Interviewer: One lysine stands out on this target, a death domain-containing protein from Araneoidea: it sits on a helix and meets an aspartate from each antibody chain.

The target is: MASYFIYIHQLPFQPRRELCRILDADTRWEELGGIHMDYDVKTLTLIGQVLQRDKSPTWELLNKYSEQNGTIKRLFVMLARMDHQRAMSVLKPYVEE

The starting antibody Fv is: VH: QVQLQESGPGLVKPSETLSLTCTVSGFSLQSYNVHWVRQAPGKGLEWLGVIQLDGKTYYNTPFTSRLTISVDTSKNQFSLKLSSVTAADTAVYYCAREDNDGLAHWGQGTLVTVSS VL: EIVLTQSPDFQSVTPKEKVTITCRASQSVYFFLHWYQQKPDQSPKLLIKHAKDLQSGIPSRFSGSGSGTDFTLTINSLEAEDAATYYCQQDLDEISTFGQGTKLEIK

In silico complex, binder last:
Amino acid sequence: MASYFIYIHQLPFQPRRELCRILDADTRWEELGGIHMDYDVKTLTLIGQVLQRDKSPTWELLNKYSEQNGTIKRLFVMLARMDHQRAMSVLKPYVEE
Amino acid sequence: QVQLQESGPGLVKPSETLSLTCTVSGFSLQSYNVHWVRQAPGKGLEWLGVIQLDGKTYYNTPFTSRLTISVDTSKNQFSLKLSSVTAADTAVYYCAREDNDGLAHWGQGTLVTVSS
Amino acid sequence: EIVLTQSPDFQSVTPKEKVTITCRASQSVYFFLHWYQQKPDQSPKLLIKHAKDLQSGIPSRFSGSGSGTDFTLTINSLEAEDAATYYCQQDLDEISTFGQGTKLEIK
Repeated sequence: MASYFIYIHQLPFQPRRELCRILDADTRWEELGGIHMDYDVKTLTLIGQVLQRDKSPTWELLNKYSEQNGTIKRLFVMLARMDHQRAMSVLKPYVEE
Repeated sequence: QVQLQESGPGLVKPSETLSLTCTVSGFSLQSYNVHWVRQAPGKGLEWLGVIQLDGKTYYNTPFTSRLTISVDTSKNQFSLKLSSVTAADTAVYYCAREDNDGLAHWGQGTLVTVSS
Repeated sequence: EIVLTQSPDFQSVTPKEKVTITCRASQSVYFFLHWYQQKPDQSPKLLIKHAKDLQSGIPSRFSGSGSGTDFTLTINSLEAEDAATYYCQQDLDEISTFGQGTKLEIK
């Protein structure tokens, strides 16, 4: 059952939305994208501009990372290196299983 | 039923290339990562590398210049090539399938001896 | 490179005793640590995944604990069939490593 949760696009809507709510509120999606996903400032600026359209920067960041075959495990590890316990808790069921 | 089986020549001369195949059944090659691990006689397990389901390969640092891991989906096979072998490469070689982290399925292993 | 150091390298044990094997990582691997059993002339067998998740078909006398850098494999009441070499493995990133192994023999 847990083995089909490998790629970010396979993450169910509710945990993805909660992750976005958390990282949008504390703006740590910028640290995630810039430091851990290695996106440049221009890319992060474009992602952040979605706020002007009332859209989630984290959701857009995750779409971009998913295009590069980003996995839920890799995302979890990045959040762990950020010491982001709340975000890690959202993903933990999908990495362990 | 998931099965992996290593095969190869058994004896390889120094400086030549060691070539092994891992024939698999019971799972889709495109759905799982496959790893290679070796074990020198009387020694511990040494991780060699992985081919991920998207075709990307990662090799243990000492082997980056000598190791090639590949897949042939038409034959249900994974392959390992290790160039410029020495006696230090004498080992039992295993292929193993990752099962959402952790290597849950292993072949029986095949001994390769590097000797003149 | 993440180095895994197991302790002890070797232990001679009596059946029914509790056995504890440790694995220490040179940097945090969070819970991405797995335990294997290998009997002579056999392939390794996955015992525990993600530090503490006992695999199907593995006896309940085996358990795992720890996170970060310090991990423990416990066999609560050793049986003769448990004589084997035990390995820890981390797969935090794309490149994995094994511990050096801990050999258990029956006294």

How should we read the comparisons?

Designer: Each structure and binding outcome here comes from a model, and none is a measurement. Numbering runs sequentially along each chain, making that lysine target K73. Every mutation is made on the best design so far, the template.

Interviewer: Heavy-chain N100, in CDR-H3, hydrogen-bonds to the backbone of target E97. Is binding impaired by N100H?

Designer: Not at all; predicted binding is enhanced, and this becomes the template. Histidine keeps that bond and adds one to the backbone of target A2. Its ring may help bridge the target's two ends.

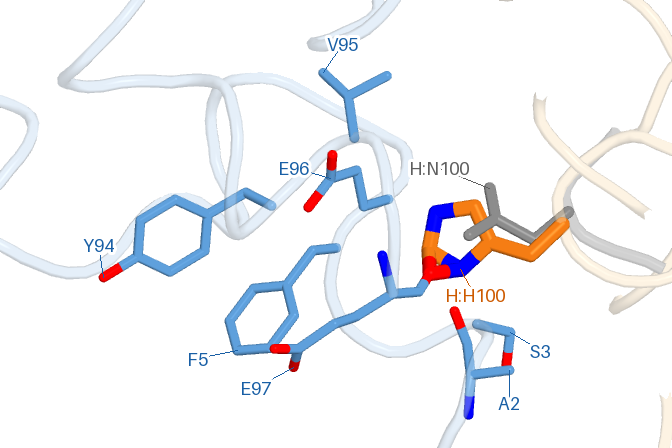
Heavy-chain N100H, with the old side chain gray, the new one orange, and target residues including A2 and E97 blue. These views use one predicted model apiece and draw its polar contacts as dashes; the description keeps to bonds found in a majority of the models.

Interviewer: Next door, heavy-chain D101 lies against target K73 and forms a salt bridge with it. Does D101F undermine what the template does well?

Designer: Yes, it undermines predicted binding, so aspartate stays. Phenylalanine touches target K73 and V95, and heavy-chain H100 gains target Y4, but extra packing apparently cannot replace the charge pair.

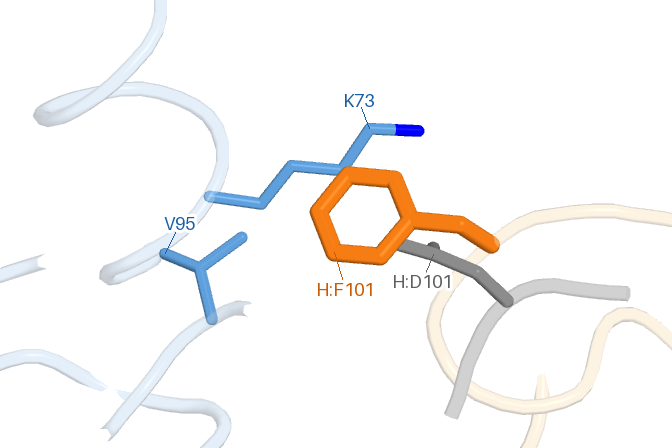
Heavy-chain D101F beside target K73 and V95.

Interviewer: Heavy-chain L53, in CDR-H2, rests against target I6 and Y7. True or false: L53M strengthens binding.

Designer: False; modelled binding is essentially unchanged, and leucine stays. Methionine meets the same loop residues, probably because it is similarly sized and hydrophobic.

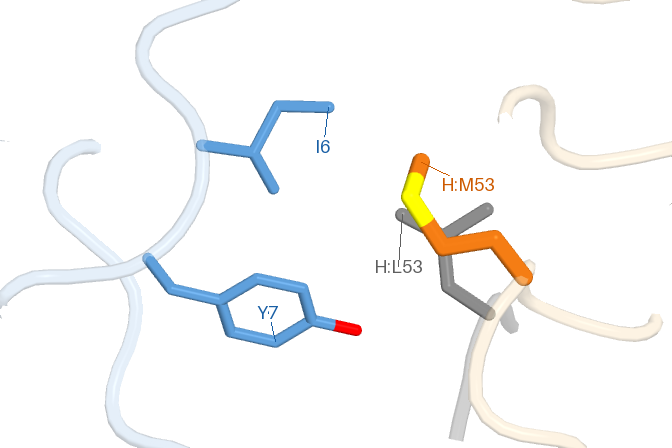
Heavy-chain L53M beside target I6 and Y7.

Interviewer: At that same contact with target I6 and Y7, is binding impaired by heavy-chain L53W?

Designer: Yes, severely in the prediction, so leucine remains. The antibody can no longer be placed reliably on the target. Tryptophan's rigid double ring may be too bulky here.

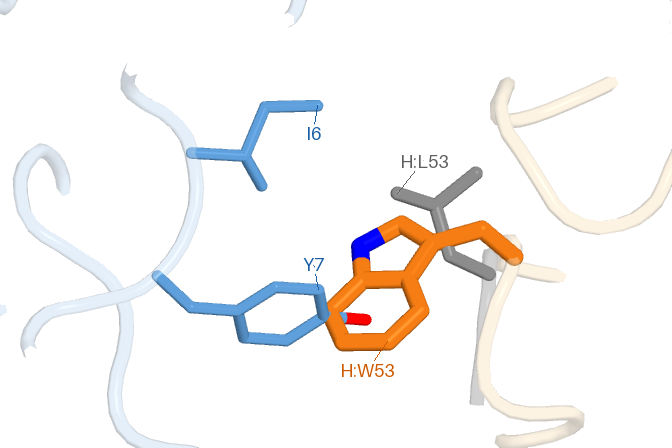
Heavy-chain L53W laid onto the template's pose, with target I6 and Y7.

Interviewer: Light-chain L92, in CDR-L3, touches target V77. Does L92F undermine the template?

Designer: No, it is predicted to build on it, and is carried forward. Phenylalanine covers target V77 and A80, and the pose shifts. The heavy-chain Q30 backbone bonds to target Y7, light-chain Y30 reaches target M88, and light-chain E94 pairs with target R81, while light-chain D93 loses target R74. The gain may come from this rearrangement as much as from the ring.

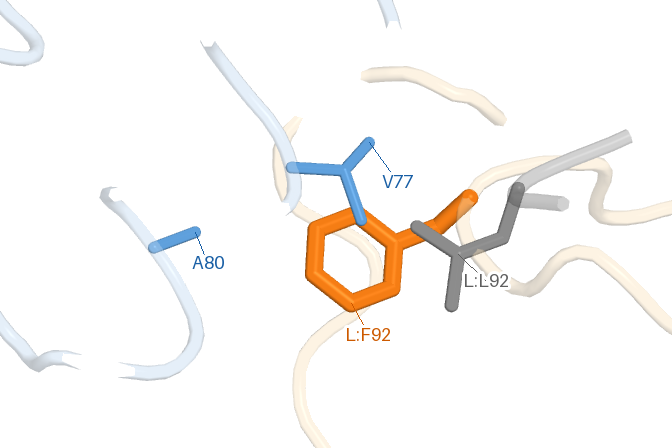
Light-chain L92F beside target V77 and A80.

Interviewer: Heavy-chain H100 now sits against target Y4 and I6. True or false: reverting with H100N strengthens binding.

Designer: False; computed binding gets weaker, so histidine stays. Asparagine touches only target S3, suggesting that the ring offers a better packing surface.

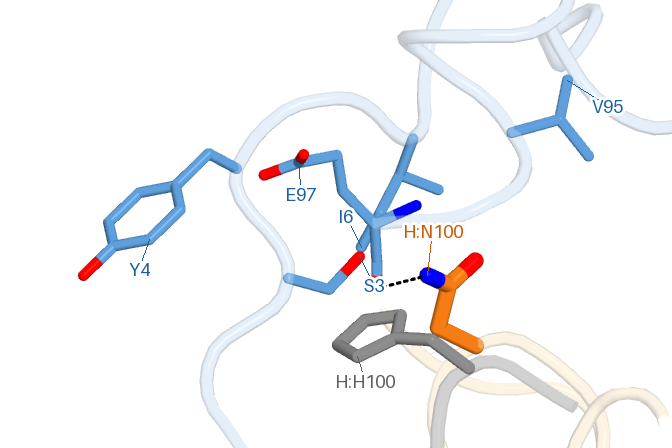
Heavy-chain H100N with target residues including S3, Y4 and I6.

Interviewer: Light-chain E94, in CDR-L3, leans on target R74 and forms salt bridges with it and target R81. Is binding impaired by E94D?

Designer: Yes, predicted binding is impaired, and glutamate stays. Aspartate keeps both bridges but loses the packing against target R74, so glutamate's extra carbon seems to matter.

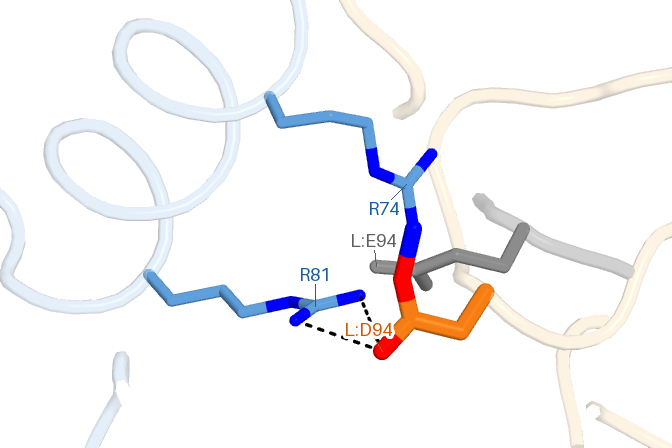
Light-chain E94D beside target R74 and R81.

Interviewer: Light-chain K49 is a framework residue with no consistent target contact. Does K49V undermine the template?

Designer: Yes, modelled binding falls sharply, so lysine stays. Valine makes no lasting contact either, and light-chain F32 gains target V77. These contacts don't explain the loss.

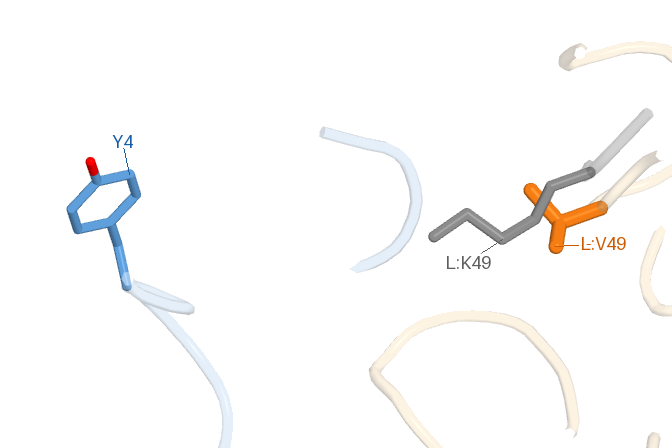
Light-chain K49V with target Y4.

Interviewer: Light-chain D91, in CDR-L3, holds target K73 through a salt bridge and a backbone hydrogen bond. True or false: D91R strengthens binding.

Designer: False; predicted binding gets far weaker, and aspartate stays. No dependable arrangement of the complex emerges. Arginine puts a positive charge beside the target's lysine, probably turning attraction into repulsion.

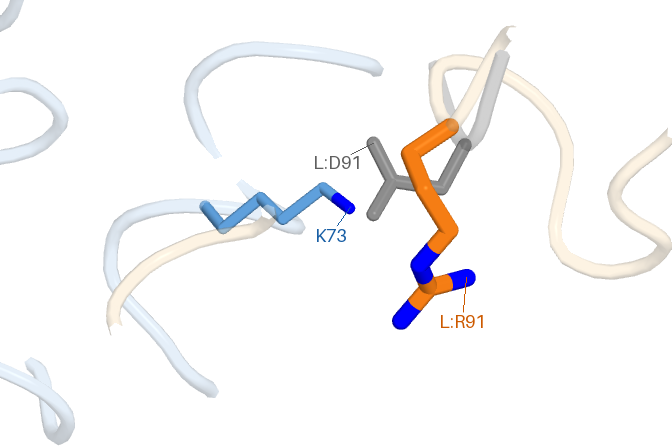
Light-chain D91R beside target K73.

Interviewer: In the same loop, light-chain D93 forms a salt bridge with target R81. Is binding impaired by D93S?

Designer: Yes, heavily in the model, so the template stands. The antibody's placement becomes uncertain. Serine is polar but neutral, which suggests that this position needs the charge.

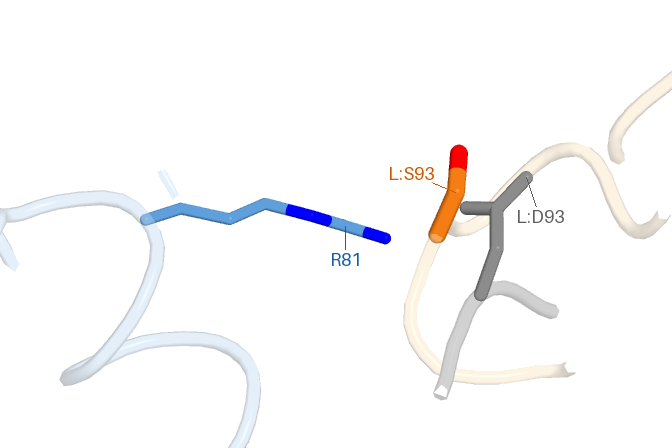
Light-chain D93S beside target R81.

Interviewer: This round returns to heavy-chain H100, against target Y4 and I6. Does H100Q undermine the template?

Designer: Yes, expected binding weakens, and histidine remains. Glutamine touches target Y4 and E97, while light-chain F32 loses target V95. Neither amide matches histidine, perhaps because neither has its ring shape.

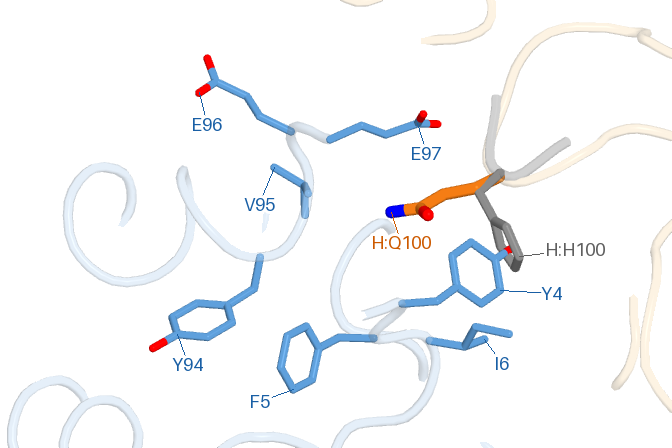
Heavy-chain H100Q with target residues including Y4, I6 and E97.

Interviewer: Light-chain F92 covers target V77 and A80. True or false: F92V strengthens binding.

Designer: True, predicted binding improves, giving a new template. Valine keeps target V77, and its backbone hydrogen-bonds to target R74 as the pose shifts. Heavy-chain H100 leaves target I6, settles against target E97, and bonds to the backbones of target F5 and E97. Heavy-chain Q30 loses target Y7, and light-chain Y30 loses target M88. Since both phenylalanine and valine beat leucine, how the loop seats probably matters more than size alone.

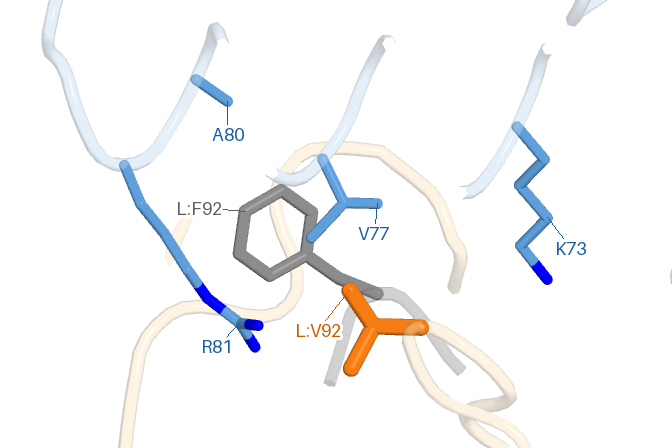
Light-chain F92V with target K73, V77, A80 and R81.

Interviewer: Heavy-chain L29, in CDR-H1, has no regular contact with the target. Is binding impaired by L29R?

Designer: No, it's predicted to be preserved, and the template keeps leucine. Heavy-chain H100 loses its bond to target E97, but arginine itself finds no partner, probably being too far away.

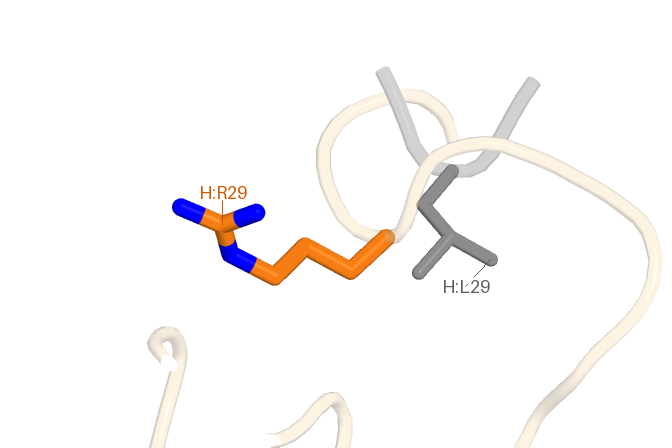
Heavy-chain L29R, with no target residue near enough to draw.

Interviewer: Light-chain Y30, in CDR-L1, touches target A80. Does Y30W undermine the template?

Designer: No, it keeps pace in the model, though it isn't carried forward. Tryptophan reaches target A80 and R81, while heavy-chain H100 trades its bond to target F5 for contact with target I6. The larger ring apparently brings no net benefit.

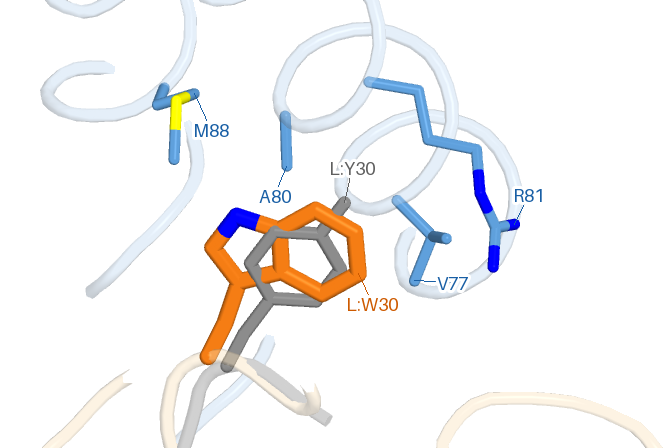
Light-chain Y30W with target V77, A80, R81 and M88.

Interviewer: Light-chain F32, also in CDR-L1, nestles among target K73, F76, V77 and V95. True or false: F32Y strengthens binding.

Designer: False; computed binding gets much weaker, so phenylalanine stays. The model finds no convincing way to seat the antibody. In this largely hydrophobic patch, the added hydroxyl may lack room or a hydrogen-bond partner.

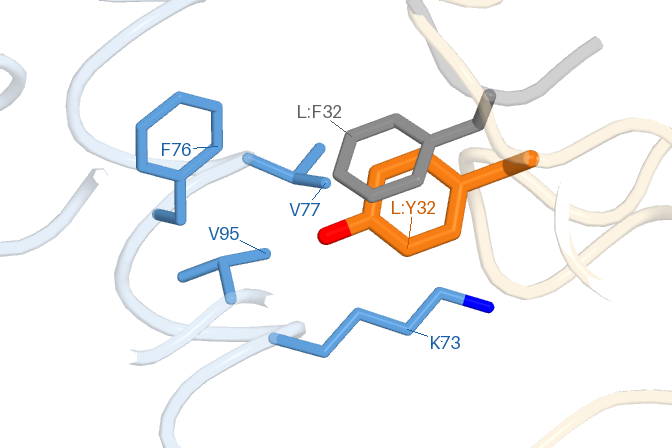
Light-chain F32Y with target K73, F76, V77 and V95.

Interviewer: Light-chain V92 touches target V77 and bonds through its backbone to target R74. Is binding impaired by V92Y?

Designer: Yes, predicted binding is greatly impaired, and valine stays. Tyrosine keeps both contacts and adds target A80, but the pose shifts. Light-chain Y30 regains target M88 and light-chain E94 regains target R81, while heavy-chain H100 gives up target F5 and E97 for I6. This resembles the phenylalanine pose, so a ring may seat the antibody less well than valine, with the hydroxyl possibly costing more.

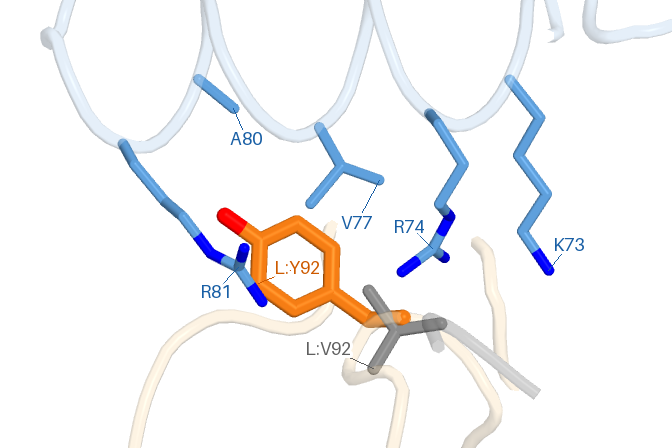
Light-chain V92Y with target residues including R74, V77 and A80.

Interviewer: Light-chain Y30 still rests on target A80. Does Y30I undermine the template?

Designer: No, it builds on it, with better predicted binding, and is kept. Isoleucine touches both target V77 and A80, although heavy-chain H100 loses its bond to target F5 and light-chain F31 loses target K92. A compact, branched side chain seems to fit this helix face better than either aromatic.

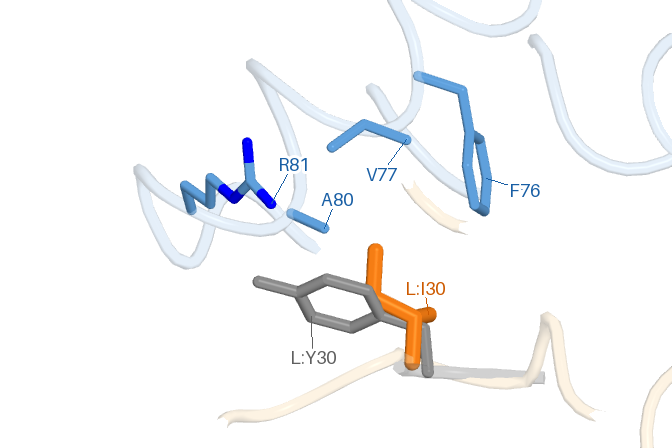
Light-chain Y30I with target F76, V77, A80 and R81.

Interviewer: Which design comes out best overall?

Designer: The one with heavy-chain N100H and light-chain Y30I+L92V, which is predicted to bind far better than the start, with a confidently modelled interface.

Its sequence is: VH: QVQLQESGPGLVKPSETLSLTCTVSGFSLQSYNVHWVRQAPGKGLEWLGVIQLDGKTYYNTPFTSRLTISVDTSKNQFSLKLSSVTAADTAVYYCAREDHDGLAHWGQGTLVTVSS VL: EIVLTQSPDFQSVTPKEKVTITCRASQSVIFFLHWYQQKPDQSPKLLIKHAKDLQSGIPSRFSGSGSGTDFTLTINSLEAEDAATYYCQQDVDEISTFGQGTKLEIK

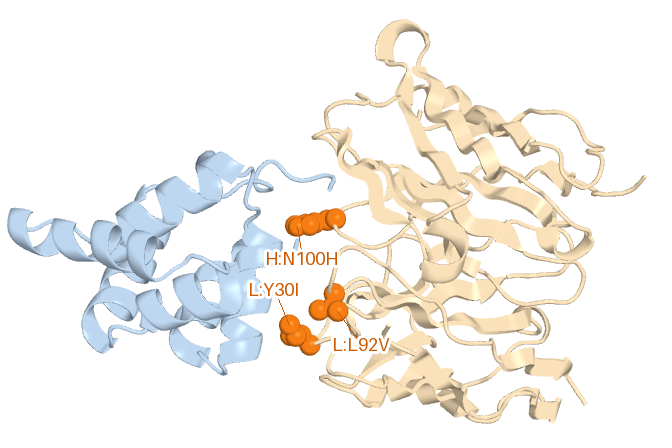
The whole final complex, with the target pale blue, the binder pale orange, and side chains that differ from the start as orange spheres.

Interviewer: What does this target want from a binder?

Designer: The predictions favor acids facing its basic helix. Heavy-chain D101 and light-chain D91 pair with target K73, light-chain D93 with target R74 and R81, and light-chain E94, better than the shorter aspartate, with target R74.

They also favor closely fitted hydrophobic side chains: light-chain I30 and V92 around target V77, and light-chain F32 against target K73, F76, V77 and V95. Light-chain F31 adds contact with target F76 and E96, though no round tests it. Near the target's C-terminus, they favor heavy-chain H100, which ends up against target V95 and E97 and bonded to the former's backbone. Light-chain K49 forms a salt bridge with target E97 in the final complex, which may explain its importance.

They disfavor removing or reversing those charges, amides at heavy-chain 100, tryptophan at heavy-chain 53, and tyrosine at light-chain 32 or 92.